A cysteine on a strand of the target, flanked in the site by an isoleucine and a helix leucine, formed a small nonpolar patch among acidic residues. The target was phosphohistidine phosphatase SixA from the Terrabacteria group, possibly a single domain of it, and the binder was a 125-residue nanobody. All structures and binding effects were evaluated by computation, and none was measured.

Target sequence: MEIYFLRHGEAVDAPPGGSDAERELTEKGHRQSAKVAGWLTANKMGFDCIVCSGRKRAQQTAEPVAEALGMQIITDGRLSGGWLTVAALADLLEELGAPERVLLVGHEPDFSEMVELLTGGVIDMKKGALAAVRCDEVRAGEGIVALLLPPKWL

Starting nanobody: DVQLVESGGGLVNPGGSLRLSCAASGRSLSKDFMGWFRQAPGKEREFVVAIIKGILVKDAVSLEGRFTISRDNAKNTVYLQINSLRPEDTAVYYCASVRKPRSYGRNLIDELEYWGQGTLVTVSS

The predicted pose of the binder on its target:
């Protein structure tokens, strides 16, 4: 199985008293998202599912990718920050039918921590970065880092 | 055998709201993929929104949050809440299900095992 991790693009700050969940992408964040969609299309990459954090900035990052690939967006709170454990990821993927290739769209530090838990690799995921782990099962220490693609290389 | 029956369609004014229901029978669908699709006059049937085991599945193209799915497992029923209705929302709305999709993409509609007969929503101009 291959698990791809896309960190949301650059987002505005929440105003005082505003909702973090409703923070939107900046113009740069939208360009970062479009570049990811273009890169995936140019490399003929596809997924069985796209799973996204419920946060507005993650949804906005996922939308051009999902549209370019003709995919629906699956929204799950386990990706919304602070909830992503190895067990939670394994359960989520089983509930979706055990996909062979999945794209996750979400947040730091969840994604770099998950990559470290699965592979032992320490990575720096910038906003708009793409990473991938190849593994037979979603288990600690059994994965291989297959890709780290910083946004400046998109 | 599974049967799906939609209800709640009708004529509404622009800006209004409507709640569609999809009652399932034959077995519990609480763990299945259940979704709403619609077909406007002269157009192909399109995905609106779905749920699988409480997980939301939405289209990549924003519907501006006007369409909300919910499920009542005790009644084996899913609902579609449609708010801020517009004339372009005029369509036959279908409920459909499959146990587990293989892919959550353009071919999803071809994987659906059970379909309701549809309910007409007309938004006056």

Numbering ran sequentially along each chain. At the start, Leu56 and Lys58 in the binder's CDR2 paired backbone to backbone with target Thr75 and Ile73. In CDR3, Tyr104 lay against the patch of target Cys49, Ile74 and Leu96. Each step made one edit to the parent sequence, meaning the best design up to that point.

## Step 1: Ser103

The CDR3 edit p.Ser103Asn was expected to leave affinity about the same. Serine had only grazed target Phe47 and Asp48, whereas asparagine hydrogen-bonded to the backbone of that Phe47. The new bond may have merely replaced one to water, and the edit was not kept.

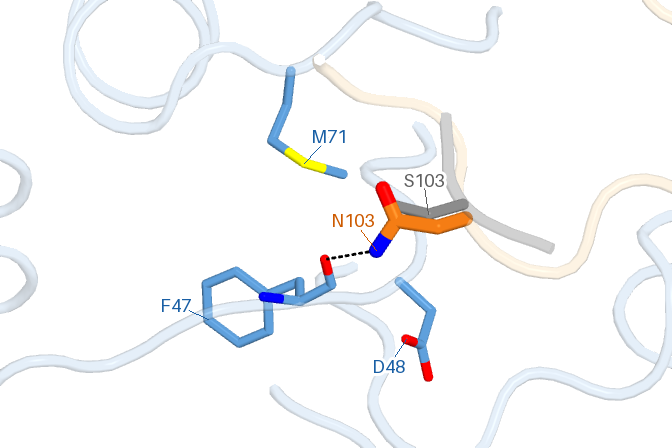
The p.Ser103Asn edit near target Phe47, Asp48 and Met71, with the old side chain gray, the new one orange and target residues blue. These views use one predicted model apiece and draw its polar contacts as dashes; a bond that most other predictions lack is treated as absent in the text.

## Step 2: Ile55

In CDR2, p.Ile55Trp was expected to reduce affinity. Isoleucine had rested on target Leu96. Tryptophan spread across Ile74, Asp76, Leu92, Glu95 and Leu96 and hydrogen-bonded to Asp76. However, binder Lys53 left target Glu95, binder Arg106 stopped packing on target Gly70, and binder Tyr104 lost its hydrogen bond to the target Leu96 backbone. The rigid ring probably fitted only by displacing its neighbours, and isoleucine stayed.

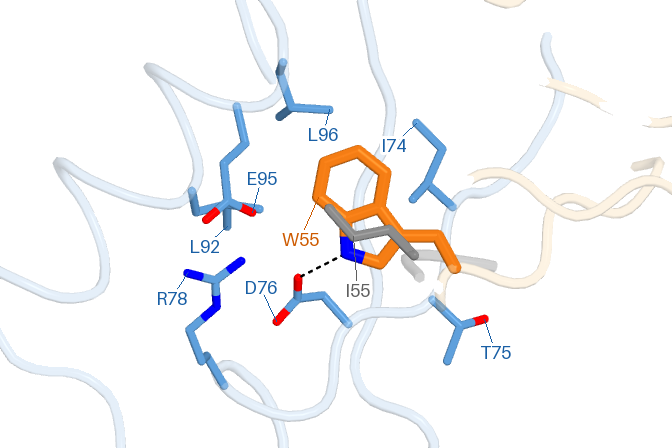
The p.Ile55Trp edit among target Ile74, Asp76, Leu92, Glu95 and Leu96.

## Step 3: Gly105

The CDR3 edit p.Gly105Ile was expected to reduce affinity sharply and was discarded. Glycine had lain lightly against target Gly70, Met71 and Gln72, between binder residues that hydrogen-bonded to the target backbone. The variant could not be docked with confidence. A branched side chain may have lacked room, or the loop may have needed glycine's flexibility.

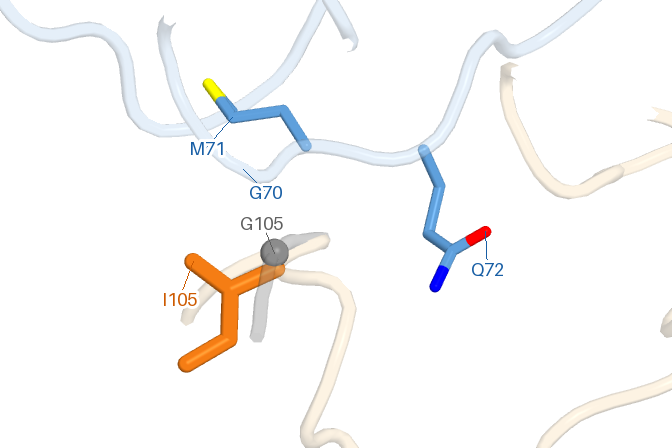
The p.Gly105Ile edit beside target Gly70, Met71 and Gln72.

## Step 4: Tyr104

Removing a CDR3 hydroxyl with p.Tyr104Phe was expected to reduce affinity. Phenylalanine preserved the backbone bonds to target Asp48 and Gln72 and the packing on Cys49, Ile74 and Leu96. It could not make tyrosine's hydrogen bond to the Leu96 backbone, which suggested that the hydroxyl helped seat the ring. Tyrosine was retained.

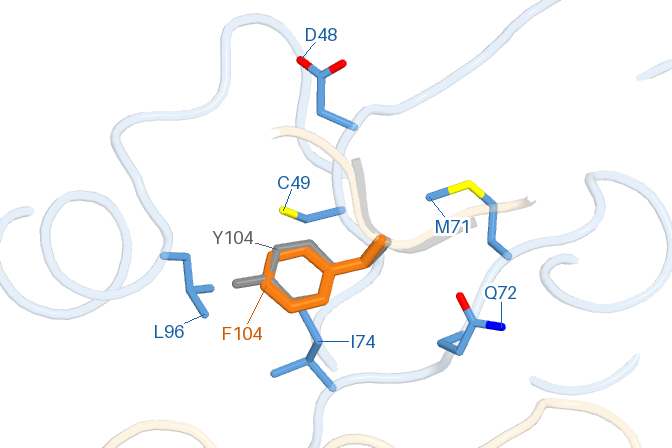
The p.Tyr104Phe edit with target Asp48, Cys49, Gln72, Ile74 and Leu96.

## Step 5: Ile55

With p.Ile55Pro, a large reduction in affinity was expected, and the edit was dropped. Isoleucine had touched target Leu96, but the proline variant had no reliable placement. Proline restricts the backbone and may have distorted CDR2 just before its pairing with the target strand.

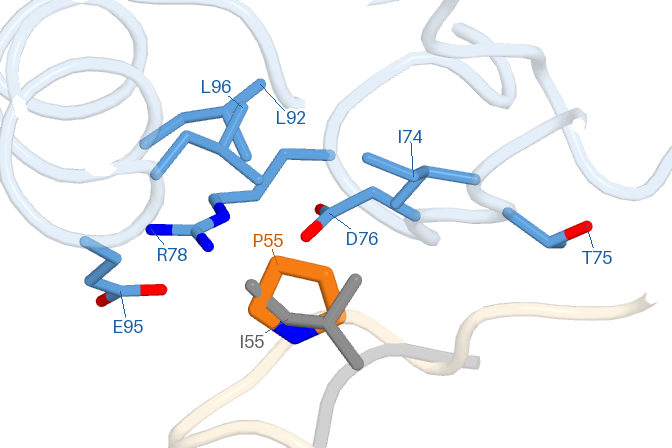
The p.Ile55Pro edit near target Ile74, Thr75, Leu92 and Leu96.

## Step 6: Lys53

The CDR2 edit p.Lys53His was expected to enhance affinity and entered the parent sequence. Both side chains packed against Glu95 on a target helix, so the contacts did not explain the gain. Lysine had formed no salt bridge there, and a compact ring may have been easier to hold in place.

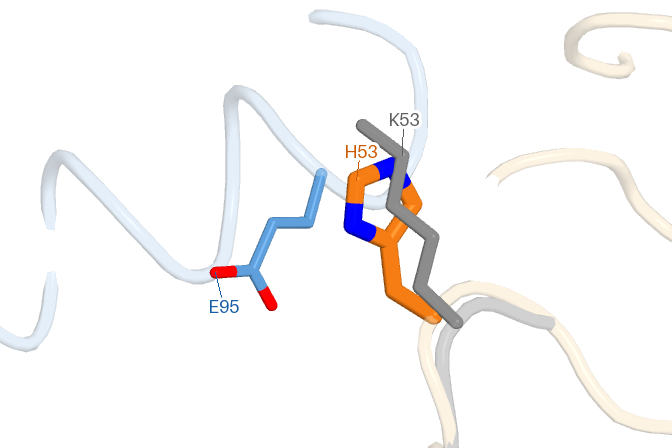
The p.Lys53His edit beside target Glu95.

## Step 7: Tyr104

On the His53 parent sequence, p.Tyr104Phe was expected to reduce affinity greatly. The backbone bonds and the packing on target Cys49 and Ile74 survived, but both the hydrogen bond to Leu96 and the packing against it disappeared. Binder Lys100 also lost its bond to the backbone of target Glu94. CDR3 appeared to loosen from the helix without the hydroxyl, so tyrosine stayed.

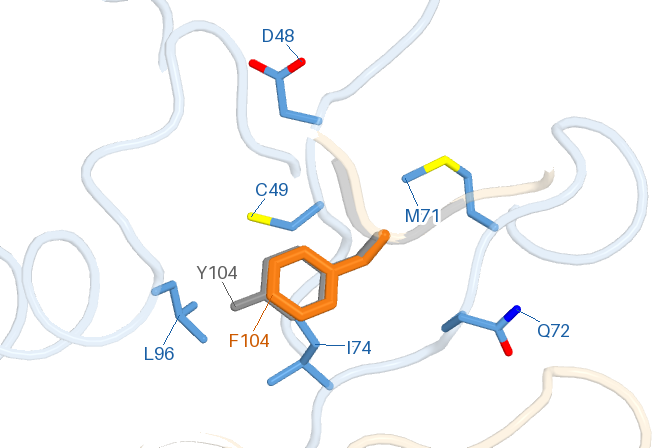
The p.Tyr104Phe edit among target Asp48, Cys49, Gln72, Ile74 and Leu96.

## Step 8: Ile55

The edit p.Ile55Phe was expected to reduce affinity and was set aside. Isoleucine had packed on target Asp76 and Leu96 in this parent sequence, while phenylalanine lay on Ile74, Asp76 and Arg78, away from Leu96. Binder Lys100 lost a salt bridge to target Glu94 and contact with Gly97, and binder Tyr104 lost its bond to the Leu96 backbone. As with tryptophan, a stiff ring seemed to unsettle the surrounding fit.

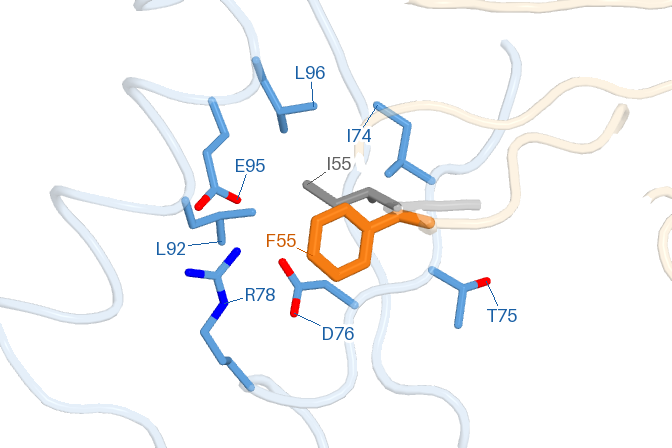
The p.Ile55Phe edit near target Ile74, Asp76, Arg78 and Leu96.

## Step 9: Tyr104

A steep reduction in affinity was expected from p.Tyr104Arg, which was not adopted. No dependable complex emerged to compare with tyrosine's contacts. Although target Asp48 was nearby, a flexible, charged side chain was probably a poor substitute for a ring on Cys49, Ile74 and Leu96.

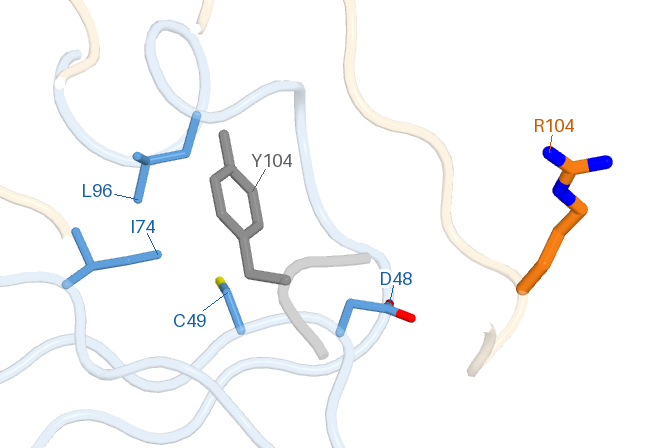
The p.Tyr104Arg variant laid onto the earlier design's pose, with target Asp48, Cys49, Ile74 and Leu96.

## Step 10: Ile52

In CDR2, p.Ile52Gln was expected to reduce affinity markedly. Glutamine exchanged isoleucine's packing on target Leu96 for a hydrogen bond to the Glu95 backbone. The salt bridge from binder Lys100 to target Glu94 and the bond from binder Tyr104 to the Leu96 backbone were also lost. Nonpolar cover for the leucine appeared to matter more than the new bond, and isoleucine remained.

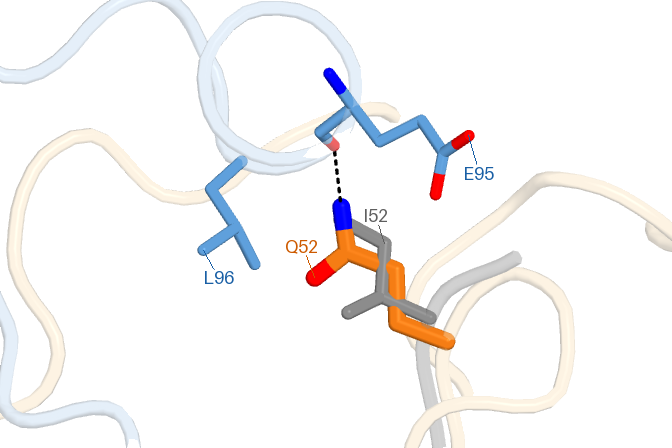
The p.Ile52Gln edit beside target Glu95 and Leu96.

## Step 11: Tyr104

The edit p.Tyr104Asn was expected to reduce affinity severely and was rejected. Its position on the target was too uncertain for contacts to be assigned. Asparagine can hydrogen-bond, but it was likely too short and polar to cover the patch or reach the target Leu96 backbone as tyrosine had.

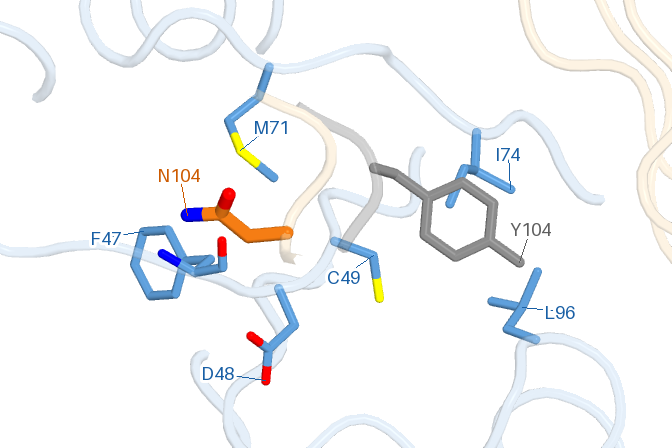
The p.Tyr104Asn variant laid onto the earlier design's pose, with target Asp48, Cys49, Ile74 and Leu96.

## Step 12: Lys58

In CDR2, p.Lys58Thr was expected to enhance affinity and was carried forward. Lysine had hydrogen-bonded to target Gln59 and packed on Ile73. Threonine gave up those contacts, kept the backbone pairing with Ile73 and added a side-chain bond to that residue's backbone. Threonine favors extended strands, so it may have steadied the pairing.

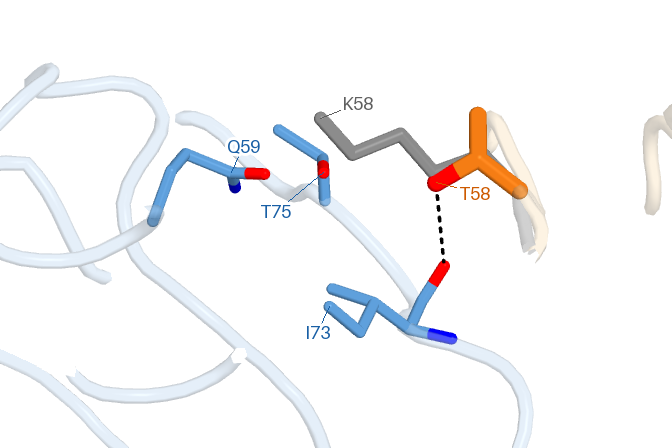
The p.Lys58Thr edit with target Gln59, Ile73 and Thr75.

## Step 13: Ile55

The edit p.Ile55Met was expected to enhance affinity and joined the parent sequence. Isoleucine had by then only skimmed the target, whereas methionine packed on Ile74, Asp76, Leu92 and Leu96. Its unbranched, flexible chain probably followed a surface that the aromatic rings had fitted awkwardly.

The gain came despite binder Thr58 losing its side-chain bond to target Ile73, binder Lys100 leaving target Gly97, and binder Tyr104 losing its bond to the target Leu96 backbone. Loss of that last bond alone therefore could not explain the earlier setbacks.

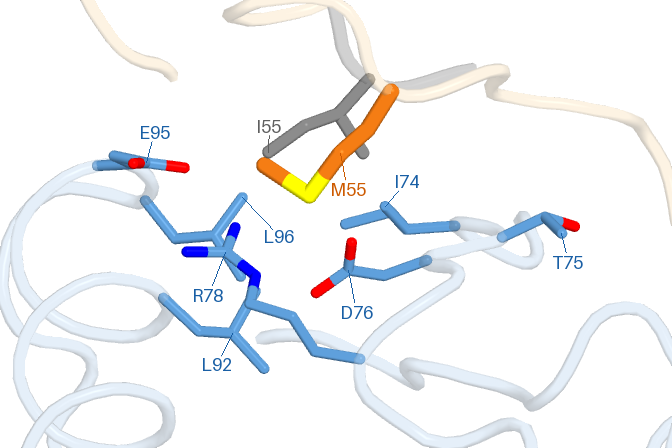
The p.Ile55Met edit among target Ile74, Asp76, Leu92 and Leu96.

## Step 14: Lys100

The CDR3 edit p.Lys100Leu was expected to leave affinity essentially unchanged. Lysine had bonded to the backbone of target Glu94 and packed on Glu95. Leucine moved onto Leu96 and Gly97, while binder Ile52 lost contact with Leu96. Gains and losses apparently balanced, and lysine was kept.

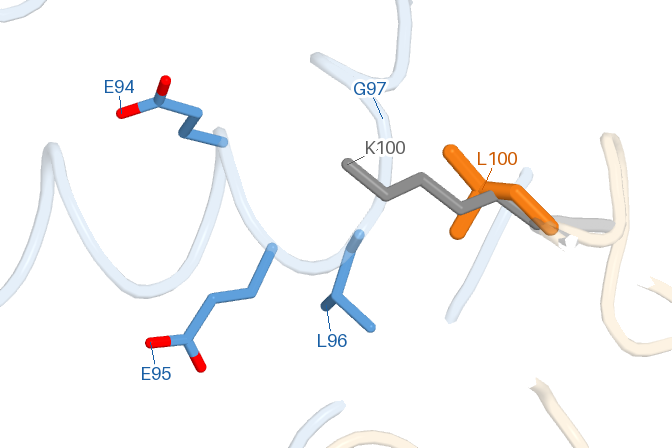
The p.Lys100Leu edit near target Glu94, Glu95, Leu96 and Gly97.

## Step 15: Lys100

Little change in affinity was expected from p.Lys100Val. Valine replaced lysine's contacts at target Glu94 and Glu95 with packing on Leu96. As with leucine, the result suggested that a positive charge was dispensable here. The parent sequence stood.

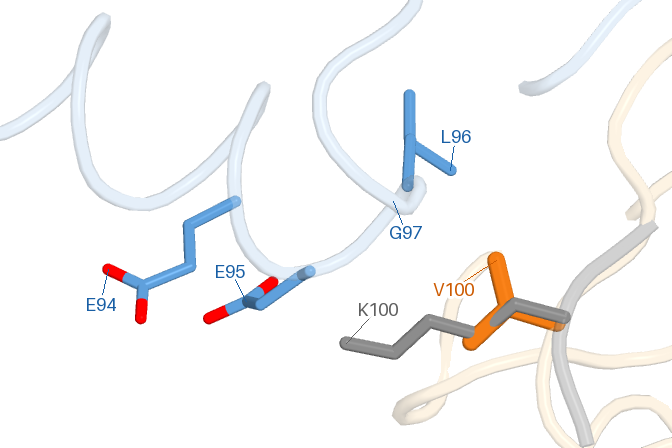
The p.Lys100Val edit beside target Glu94, Glu95, Leu96 and Gly97.

## Step 16: Ser103

On the updated parent sequence, p.Ser103Asn was again expected to make little difference to affinity. Asparagine bonded to the backbone of target Phe47, which serine had only brushed. The extra bond brought no evident benefit in either background, and serine stayed.

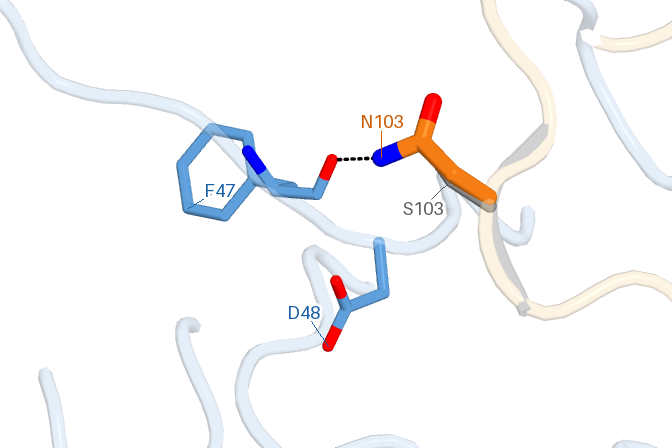
The p.Ser103Asn edit near target Phe47 and Asp48.

## The resulting design

The best design carried p.Lys53His, p.Lys58Thr and p.Ile55Met, all in CDR2. It had a confidently modelled interface and was expected to bind far more strongly than the starting nanobody.

Final sequence: DVQLVESGGGLVNPGGSLRLSCAASGRSLSKDFMGWFRQAPGKEREFVVAIIHGMLVTDAVSLEGRFTISRDNAKNTVYLQINSLRPEDTAVYYCASVRKPRSYGRNLIDELEYWGQGTLVTVSS

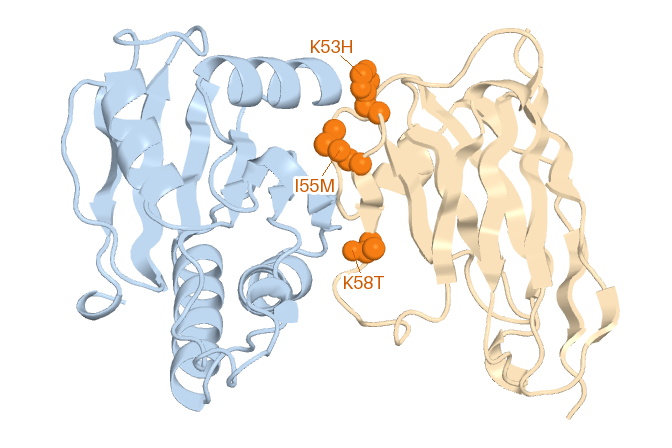
The whole final complex, with the target pale blue, the binder pale orange and side chains that differ from the start as orange spheres.

## What the predictions favored

The predictions favored a binder that paired with the target's exposed backbone, through Leu56 and Thr58 at target Thr75 and Ile73, and through Tyr104 and Arg106 at target Asp48, Gln72 and Gly70. Binder Val57 and framework residues Phe47 and Ala60 added packing, though none was varied.

The nonpolar surface around target Cys49, Ile74, Leu92 and Leu96 was best served by tyrosine at binder position 104, isoleucine at 52 and flexible methionine at 55. Tyrosine beat every substitute tried, although its hydroxyl bond was absent from the final model. Histidine at 53 and threonine at 58 were preferred to lysine despite the nearby acidic residues, and glycine was favored at 105. Positions 100 and 103 tolerated the alternatives tried without benefit.

The predictions argued against aromatic rings or proline at 55, glutamine at 52, a bulky branched residue at 105 and replacement of Tyr104. Around target Leu96, they favored snug nonpolar packing that left the neighbouring loops well seated.